# Side-chain requirements for a minibinder against Desulfovibrio homoserine dehydrogenase

A surface made largely of leucine, isoleucine and valine offers a binder few directional interactions, so recognition has to draw on shape and on the polar groups around the rim. The site considered here, on homoserine dehydrogenase from Desulfovibrio, poses this problem across neighbouring helices, strands and loops. All structures and all changes in binding described below come from computation, and none has been checked by experiment.

Target sequence: MAIVGLGRVGTFFLERLLKHANEGIRITAVVEMRDTPGKLRAQEEGIPIYTLGELSDHSENLDLIFELTGSLNVRAQLKSDLALAGNSRTIVVPETVAHVISCLLGEGCLPDVHPDKGF

Starting minibinder, 70 residues: SPAARAAEEVIRKELQKAVIRSLKRFIQRYREAADAGELNDATQDRLLQDHLQDLLRLGRKYGRKADAVH

Modelled complex:
């Protein structure tokens, strides 16, 4: 799987998933152009850092891409690039799913993955 | 109390394992749909929503377990 965007959410998600690497979860690519803590961590782990276009060129063995920038333009470009590469097998997962996974995998964070309101 | 913290740790580890299993199930269902030639937009949305609902269910289940040890 790959992660697009290693801002605060993406960095947190990367760090959570790396704790489970021996359970069949493999992060094989990331996209981040800024010098964020998540980019540094990916470099330390030997994970390739791509541009958005490079990610699509290396997408043949990707199952999931977590799109975590929150940019509609980035999401649209990514889907277009996958289509132009002939890739109909890679799914682009929205930030909401990654956010929930991150919270559930967090140490000491069990209860806050559902609405607090009692309606 | 040390006993309550130990029980919470066990619950947290169980939740983490359940979350990883849920993610693996989602990947497998996704790959099965792709192999069947059925990975259209509606199927992708359904698989994503089913996974999200499973994760939220896990959070509620283990949140209740954590509350019970207090």
């Amino acid at each position: 799987m790959a992660i697009v965007g290693l801002g605060r959410v993406g960095t947190f998600f990367l760090e959570r998933l790396l704790k489970h690497a021996n359970e069949g979860i493999r992060i094989t690519a990331v996209v981040e152009m800024r010098d964020t803590p998540g980019k540094l961590r990916a470099q330390e782990e030997g994970i390739p850092i791509y541009t958005l276009g490079e990610l699509s060129d290396h997408s043949e063995n990707l199952d999931l891409i977590f799109e975590l920038t929150g940019s509609l333009n980035v999401r649209a470009q990514l889907k277009s690039d996958l289509a132009l590469a002939g890739n109909s097998r890679t799914i682009v997962v929205p930030e909401t799913v990654a956010h929930v996974i991150s919270c559930l995998l967090g140490e000491g964070c069990l209860p806050d993955v559902h609405p607090d309101k009692g309606f | 109390s040390p006993a309550a913290r130990a029980a919470e740790e066990v619950i947290r580890k169980e939740l983490q394992k359940a979350v990883i299993r849920s993610l693996k199930r989602f990947i497998q269902r996704y790959r099965e749909a792709a192999d069947a030639g059925e990975l259209n937009d509606a199927t992708q949305d359904r698989l994503l929503q089913d996974h999200l609902q499973d994760l939220l269910r896990l959070g509620r289940k283990y949140g209740r377990k954590a509350d019970a040890v207090h």

In the starting model, binder helix 1 runs from target L104 and L105, past target I25 and L64, to the loop bearing target R89. Helix 2 returns along target I91, P94 and V100. Each mutant is made from, and compared with, the parent, meaning the best design up to that point. Edits always refer to binder positions.

## The exposed binder surface and the face opposite target V100 and L104

E8→S shortens a helix 1 glutamate that has no stable contact with the target. Predicted affinity is essentially unchanged, and the edit is not kept. The serine is equally uninvolved, although binder I20 picks up a contact with target E23.

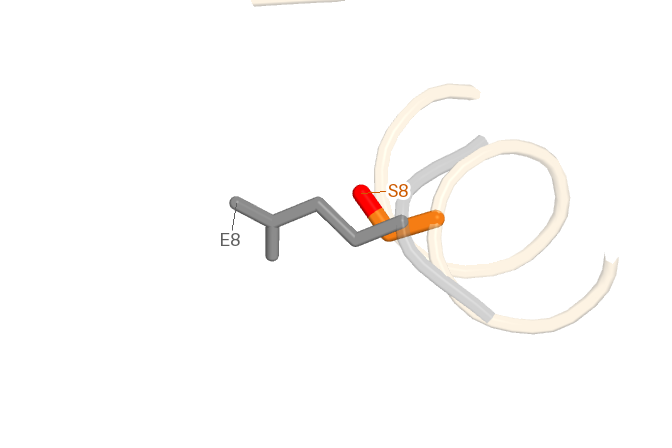
E8→S, with the old side chain in gray and the new one in orange; target residues, blue in the close-ups, are too distant to appear here. In every panel, a dashed line is a polar contact in that particular model; the text counts only contacts that most of the models share.

L55→A trims a helix 2 leucine that rests against target V100, I101 and L104. Predicted affinity falls sharply, and the parent stands. Alanine only grazes target V100 and L104 and no longer reaches I101. The likely cost is a gap over nonpolar surface that the leucine had covered.

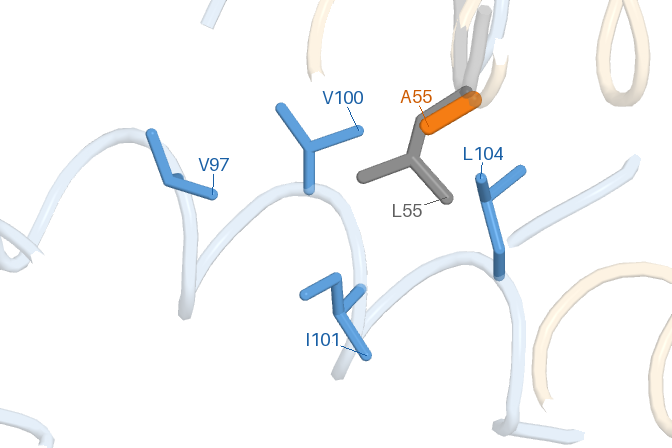
L55→A beside target V97, V100, I101 and L104.

One turn along helix 2, G59→I places a branched side chain where glycine makes only glancing contact with target L104. The result is a large predicted loss, so glycine stays. The mutant cannot be placed on the target with confidence, which leaves no new contacts to interpret. Isoleucine may be too bulky for the space between the two proteins.

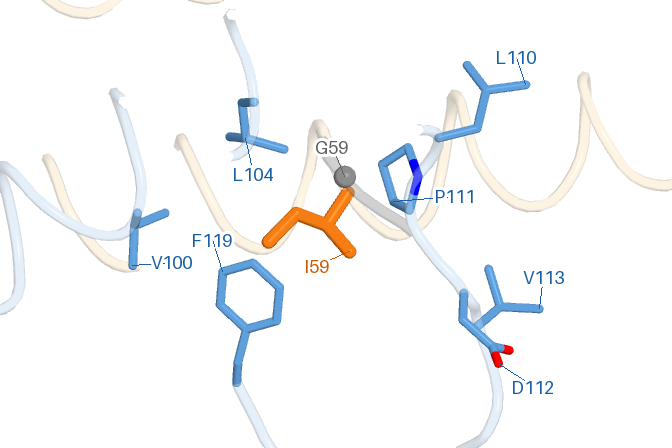
G59→I with nearby target residues, including V100, L104, L110 and P111.

L58→I exchanges a helix 2 leucine, which does not consistently touch the target, for its isomer. The predicted effect is neutral, and the parent is retained. Isoleucine also stays out of the interface, while binder L56 loses its contact with target V100 at no evident cost.

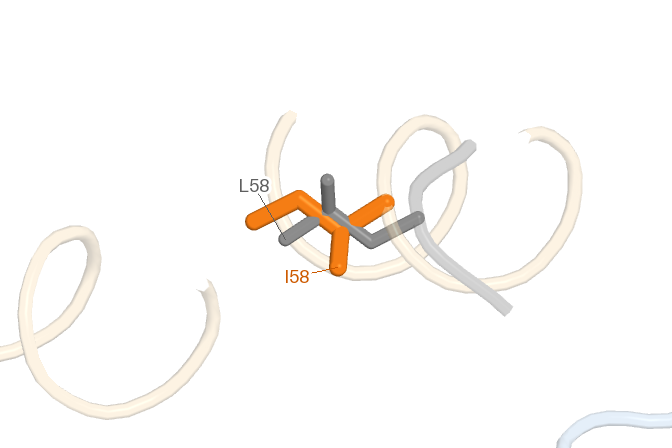
L58→I, with no target residue near enough to be drawn.

## Around target I91 and the flanking loops

L48→T puts a smaller, partly polar residue in place of a helix 2 leucine that lies against target I91, V93 and P94. Predicted affinity rises, and this mutant becomes the parent. Of those target residues, threonine keeps only P94, while binder L23 gains a contact with target M1. The reduced local packing does not itself explain the gain, but a side chain branched at the β-carbon may let the helices settle more comfortably than leucine does.

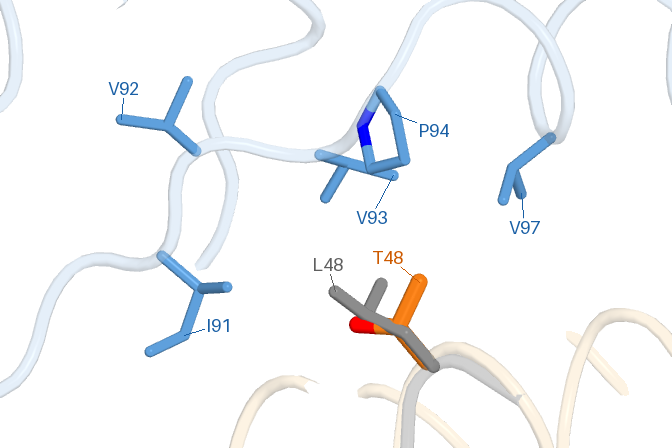
L48→T next to target I91, V92, V93, P94 and V97.

Earlier in helix 2, Q44→S shortens a glutamine that touches target I91. No appreciable change in binding is predicted, and the edit is set aside. Serine still reaches target I91, suggesting that the long amide is dispensable. Contacts of binder K24 with target G24 and of binder L56 with target V100 lapse.

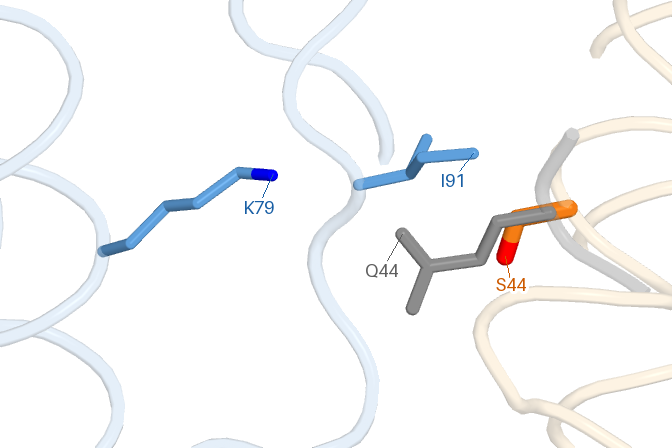
Q44→S with target K79 and I91.

E9→R reverses the charge of a helix 1 residue that has no lasting partner on the target. Predicted affinity holds level, and glutamate remains. Arginine finds no partner either, which probably explains why the sign of the charge matters little here.

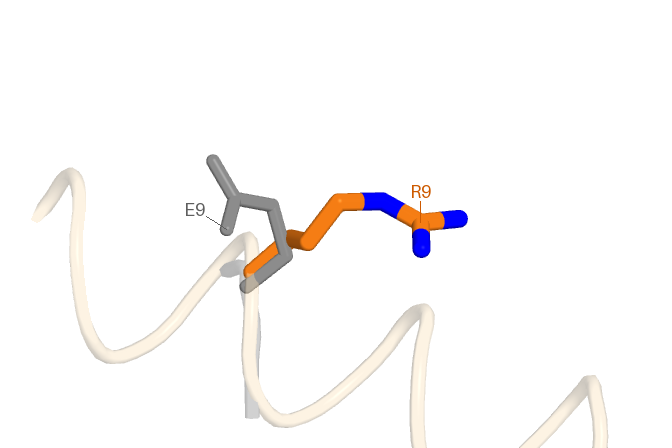
E9→R, with no target residue within drawing range.

A34→Q introduces an amide near the end of helix 1, where alanine sits against target R89. The edit is predicted to diminish binding and is dropped. Glutamine keeps that contact and forms hydrogen bonds with target S88, including its backbone. However, binder L23, L39 and Q44 lose their contacts with target M1, R89 and I91, respectively, and binder R31 comes close to the similarly charged target R89. The new hydrogen bonds, which must compete with water, apparently fail to repay these changes.

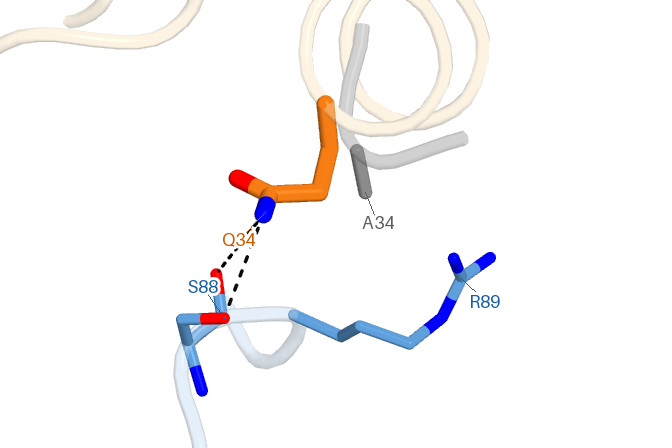
A34→Q alongside target S88 and R89.

I20→N substitutes a polar residue of similar size for a helix 1 isoleucine nestled among target H20, E23, I25 and L105. The predicted effect is negative, and isoleucine is retained. Asparagine touches only target I25. A nonpolar side chain seems better able to span the space between target H20 and L105.

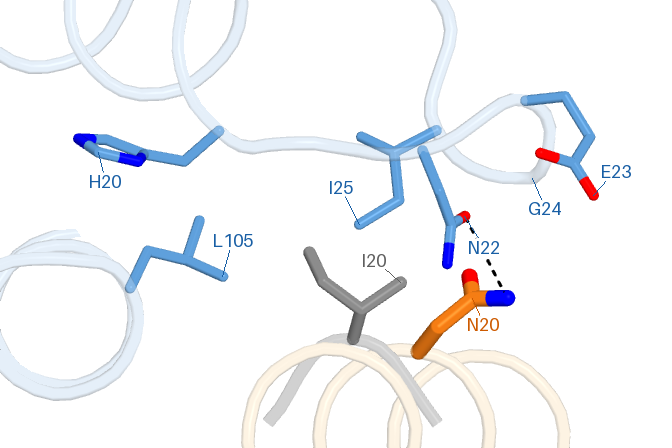
I20→N among target H20, N22, E23, G24, I25 and L105.

At the end of helix 1, D35→L removes an aspartate that forms a salt bridge with target R89. Neither a gain nor a loss is predicted, so the parent stays. Leucine makes no stable target contact, and binder R31 now lies against target D63 and near target R89. The salt bridge appears to contribute little overall, as is common for ion pairs at the rim of an interface.

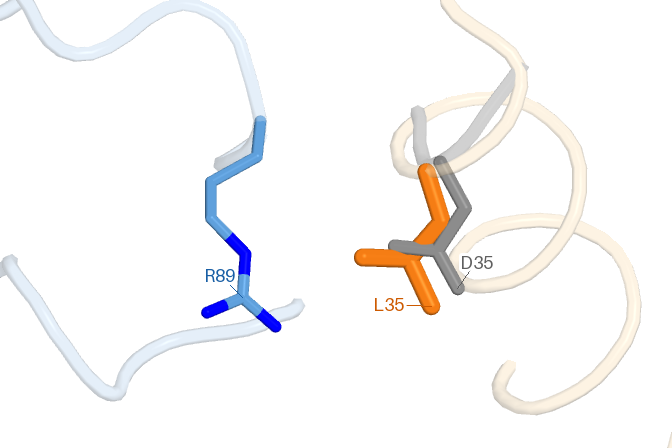
D35→L with target R89.

Q16→R/A34→F alters two distant parts of helix 1. In the parent, Q16 touches target H20 and L105 and hydrogen-bonds to the L105 backbone, while binder A34 meets target R89. Predicted affinity is about the same, and neither edit is carried forward. Arginine preserves the interactions with target L105 but not H20. Phenylalanine lies against target S88 and R89, and the salt bridge from binder D35 disappears. The two effects cannot be separated, but the result suggests that bulk alone does not explain the predicted loss with A34→Q.

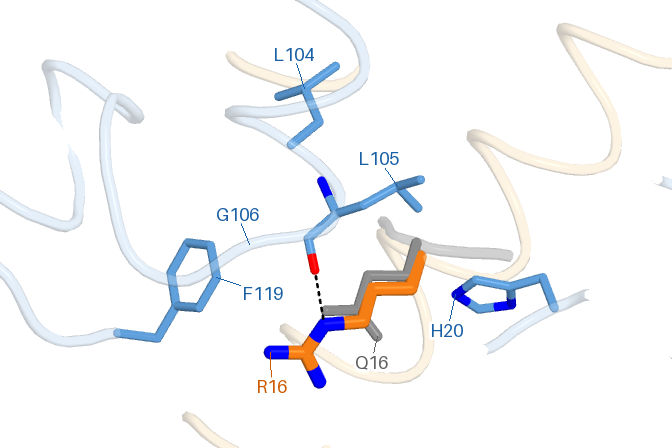
The Q16→R edit with target H20, L104, L105, G106 and F119.

## The central nonpolar surface and the rim near target E23

T48→I revisits the helix 2 position where threonine contacts target P94. The mutant matches the parent in predicted affinity, and threonine stays. Isoleucine keeps target P94 and regains target I91 without apparent benefit. Threonine and isoleucine are both β-branched, unlike the starting leucine, so shape is a more plausible basis for the preference here than the hydroxyl group.

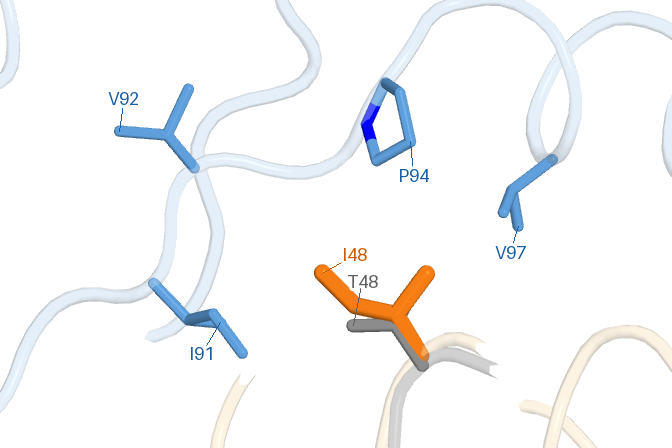
T48→I beside target I91, V92, P94 and V97.

H51→Y enlarges a helix 2 ring that only brushes target V97 and I101. Predicted binding shows no clear shift, and the edit is not adopted. Tyrosine packs more fully against both target residues, while binder L23 loses target M1. The added contact may be offset by that loss, or may simply be worth little.

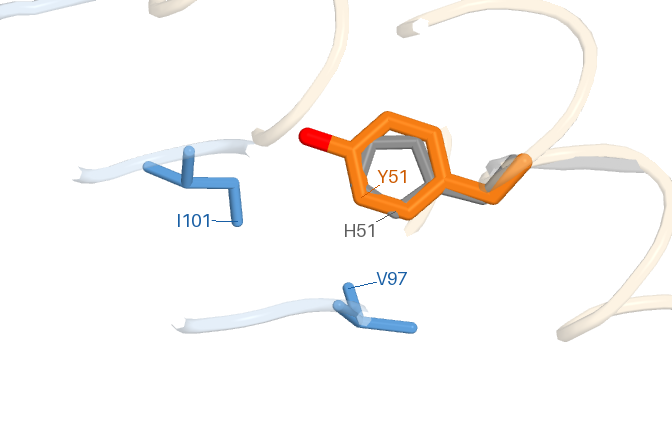
H51→Y with target V97 and I101.

K24→R conserves the charge of a helix 1 lysine that hydrogen-bonds to the backbone of target E23 and touches target G24. The predicted effect is negligible, leaving the parent in place. Arginine gives up those interactions and leans on target I25. Elsewhere, binder L23 gains target I101 and binder L56 loses target V100. The two arrangements seem roughly equivalent.

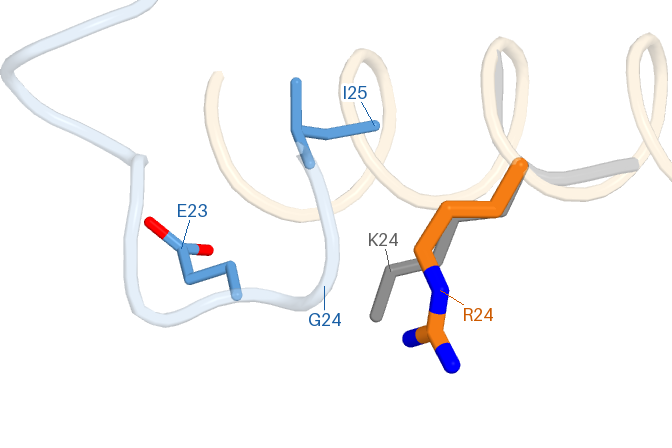
K24→R near target E23, G24 and I25.

Q16→R/G63→A replaces the glutamine that meets target H20 and L105, together with a helix 2 glycine that has no stable target contact. Predicted affinity stays near that of the parent, and both edits are left behind. Arginine reproduces the glutamine's contacts, including the hydrogen bond to the target L105 backbone, and alanine remains unengaged. Nearby packing reshuffles, with binder I20 trading target H20 and L105 for G24, and binder V19 reaching target I101. Both mutants containing R16 are consistent with arginine serving as a substitute hydrogen-bond donor.

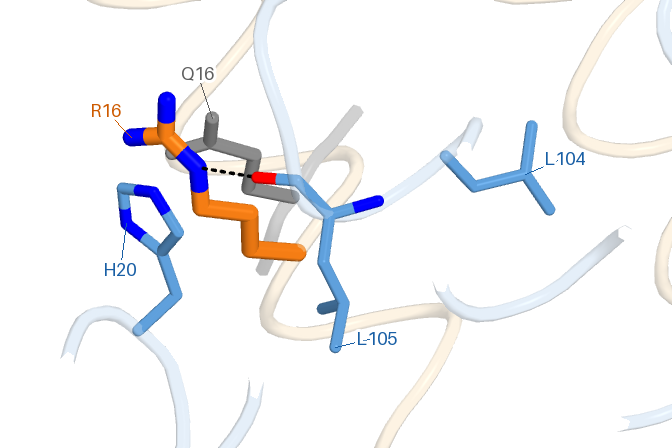
The Q16→R edit beside target H20, L104 and L105.

I20→G removes the side chain that contacts target H20, E23, I25 and L105. Predicted affinity falls, and the mutant is discarded. Glycine has no lasting contact with the target, and binder K24 also loses its hold on target E23 and G24. Glycine can destabilize a helix, but the predicted loss with asparagine points to missing nonpolar packing as the shared cause.

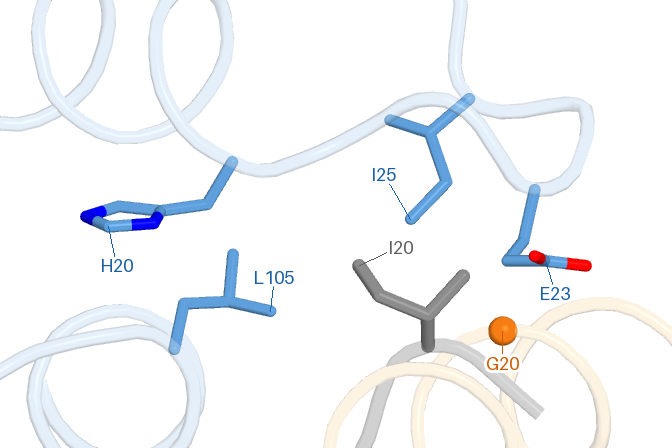
I20→G with target H20, E23, I25 and L105.

## The target L110 loop, the I91 strand and the helix between them

A66→I/D67→A makes the far end of helix 2 more hydrophobic, at positions that do not consistently touch the target. The pair is predicted to boost binding, and both edits enter the parent. Isoleucine just reaches target L110, and alanine makes no stable contact. Binder R12 gains a hydrogen bond to the backbone of target G106, while binder I20 loses target L105. Added nonpolar surface, removal of a negative charge in the region of target D112, or a steadier helix could each contribute. The contacts do not settle the matter, and neither edit can be credited alone.

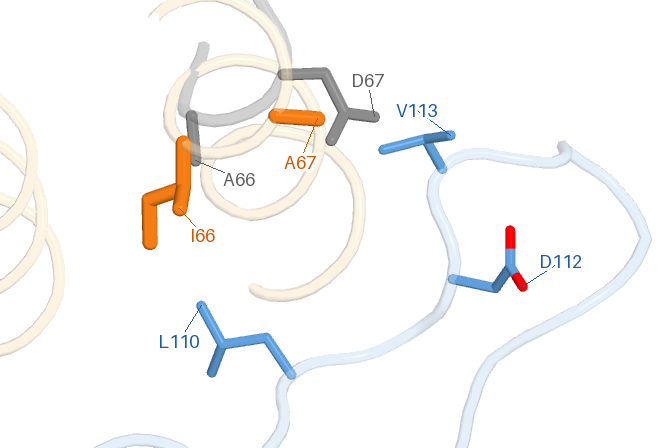
A66→I/D67→A with target L110, D112 and V113.

Y30→V replaces a helix 1 tyrosine that lies along target R89, T90 and I91 and hydrogen-bonds to their backbone. The predicted effect is positive, and this mutant takes over as the parent. Valine touches only target I91, but binder F26 and L39 now also pack against that residue, and binder I20 recovers target L105. The smaller side chain may allow its neighbours to close around the strand, outweighing the lost hydrogen bonds.

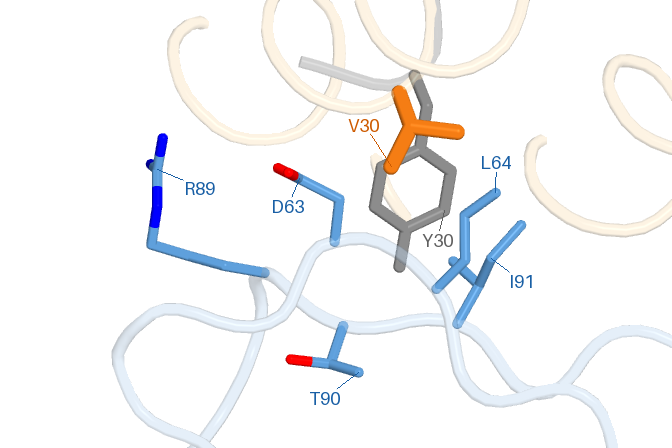
Y30→V among target D63, L64, R89, T90 and I91.

L55→K puts a charged side chain at the helix 2 position where leucine covers target V100, I101 and L104. A predicted loss follows, and leucine is kept. Lysine still touches target I101 and L104, presumably through its methylene groups, but loses V100. As with alanine, incomplete coverage of the patch is a likely cause, here perhaps compounded by a charge in nonpolar surroundings.

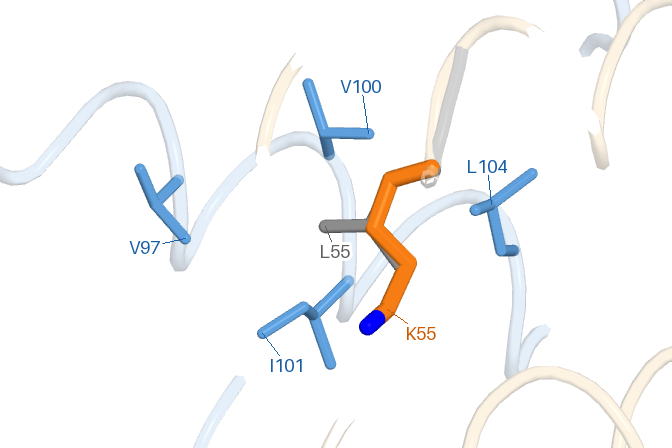
L55→K opposite target V97, V100, I101 and L104.

## The interface as a whole

The best design of the series carries Y30→V/L48→T/A66→I/D67→A. Its predicted affinity is far above that of the starting design, and its interface is modelled with confidence.

Final sequence: SPAARAAEEVIRKELQKAVIRSLKRFIQRVREAADAGELNDATQDRLTQDHLQDLLRLGRKYGRKIAAVH

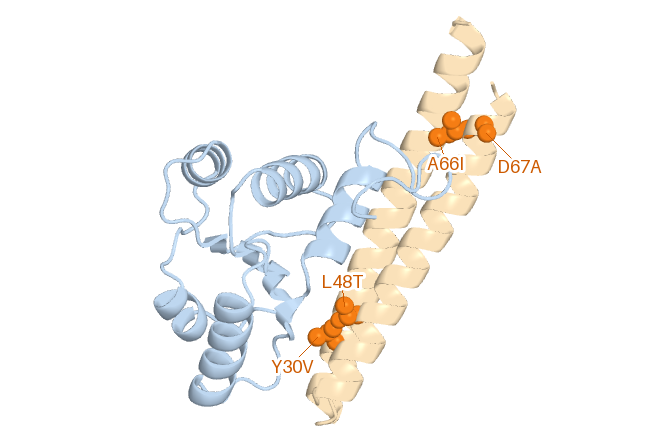
The final complex, with the target in pale blue, the binder in pale orange and the side chains that differ from the start as orange spheres.

The predictions favor a binder that covers the target's nonpolar surface with well-fitted aliphatic side chains. The clearest cases are binder L55, against target V100, I101 and L104, and binder I20, between target H20, I25 and L105. Binder L15, V19, L23, F26, I27, L52 and L56 complete this face in the model, although no edit tests them.

Along the target I91 strand, the predictions favor β-branched residues: valine over tyrosine at binder position 30, and threonine over leucine at 48, where isoleucine does about as well as threonine. At the end of helix 2, they favor I66 and A67 as a pair. The polar rim looks more permissive. Binder Q16 and K24 hydrogen-bond to the target backbone and binder D35 pairs with target R89, yet the mutants tried at these positions leave predicted affinity about level, as do those at binder positions 8, 9, 44, 51 and 58.

The predictions argue against very small or polar residues at binder positions 20 and 55, against a residue as bulky as isoleucine in place of G59, and against glutamine at position 34. Overall, they favor side chains that preserve the surrounding nonpolar packing over those that add a hydrogen bond at its expense.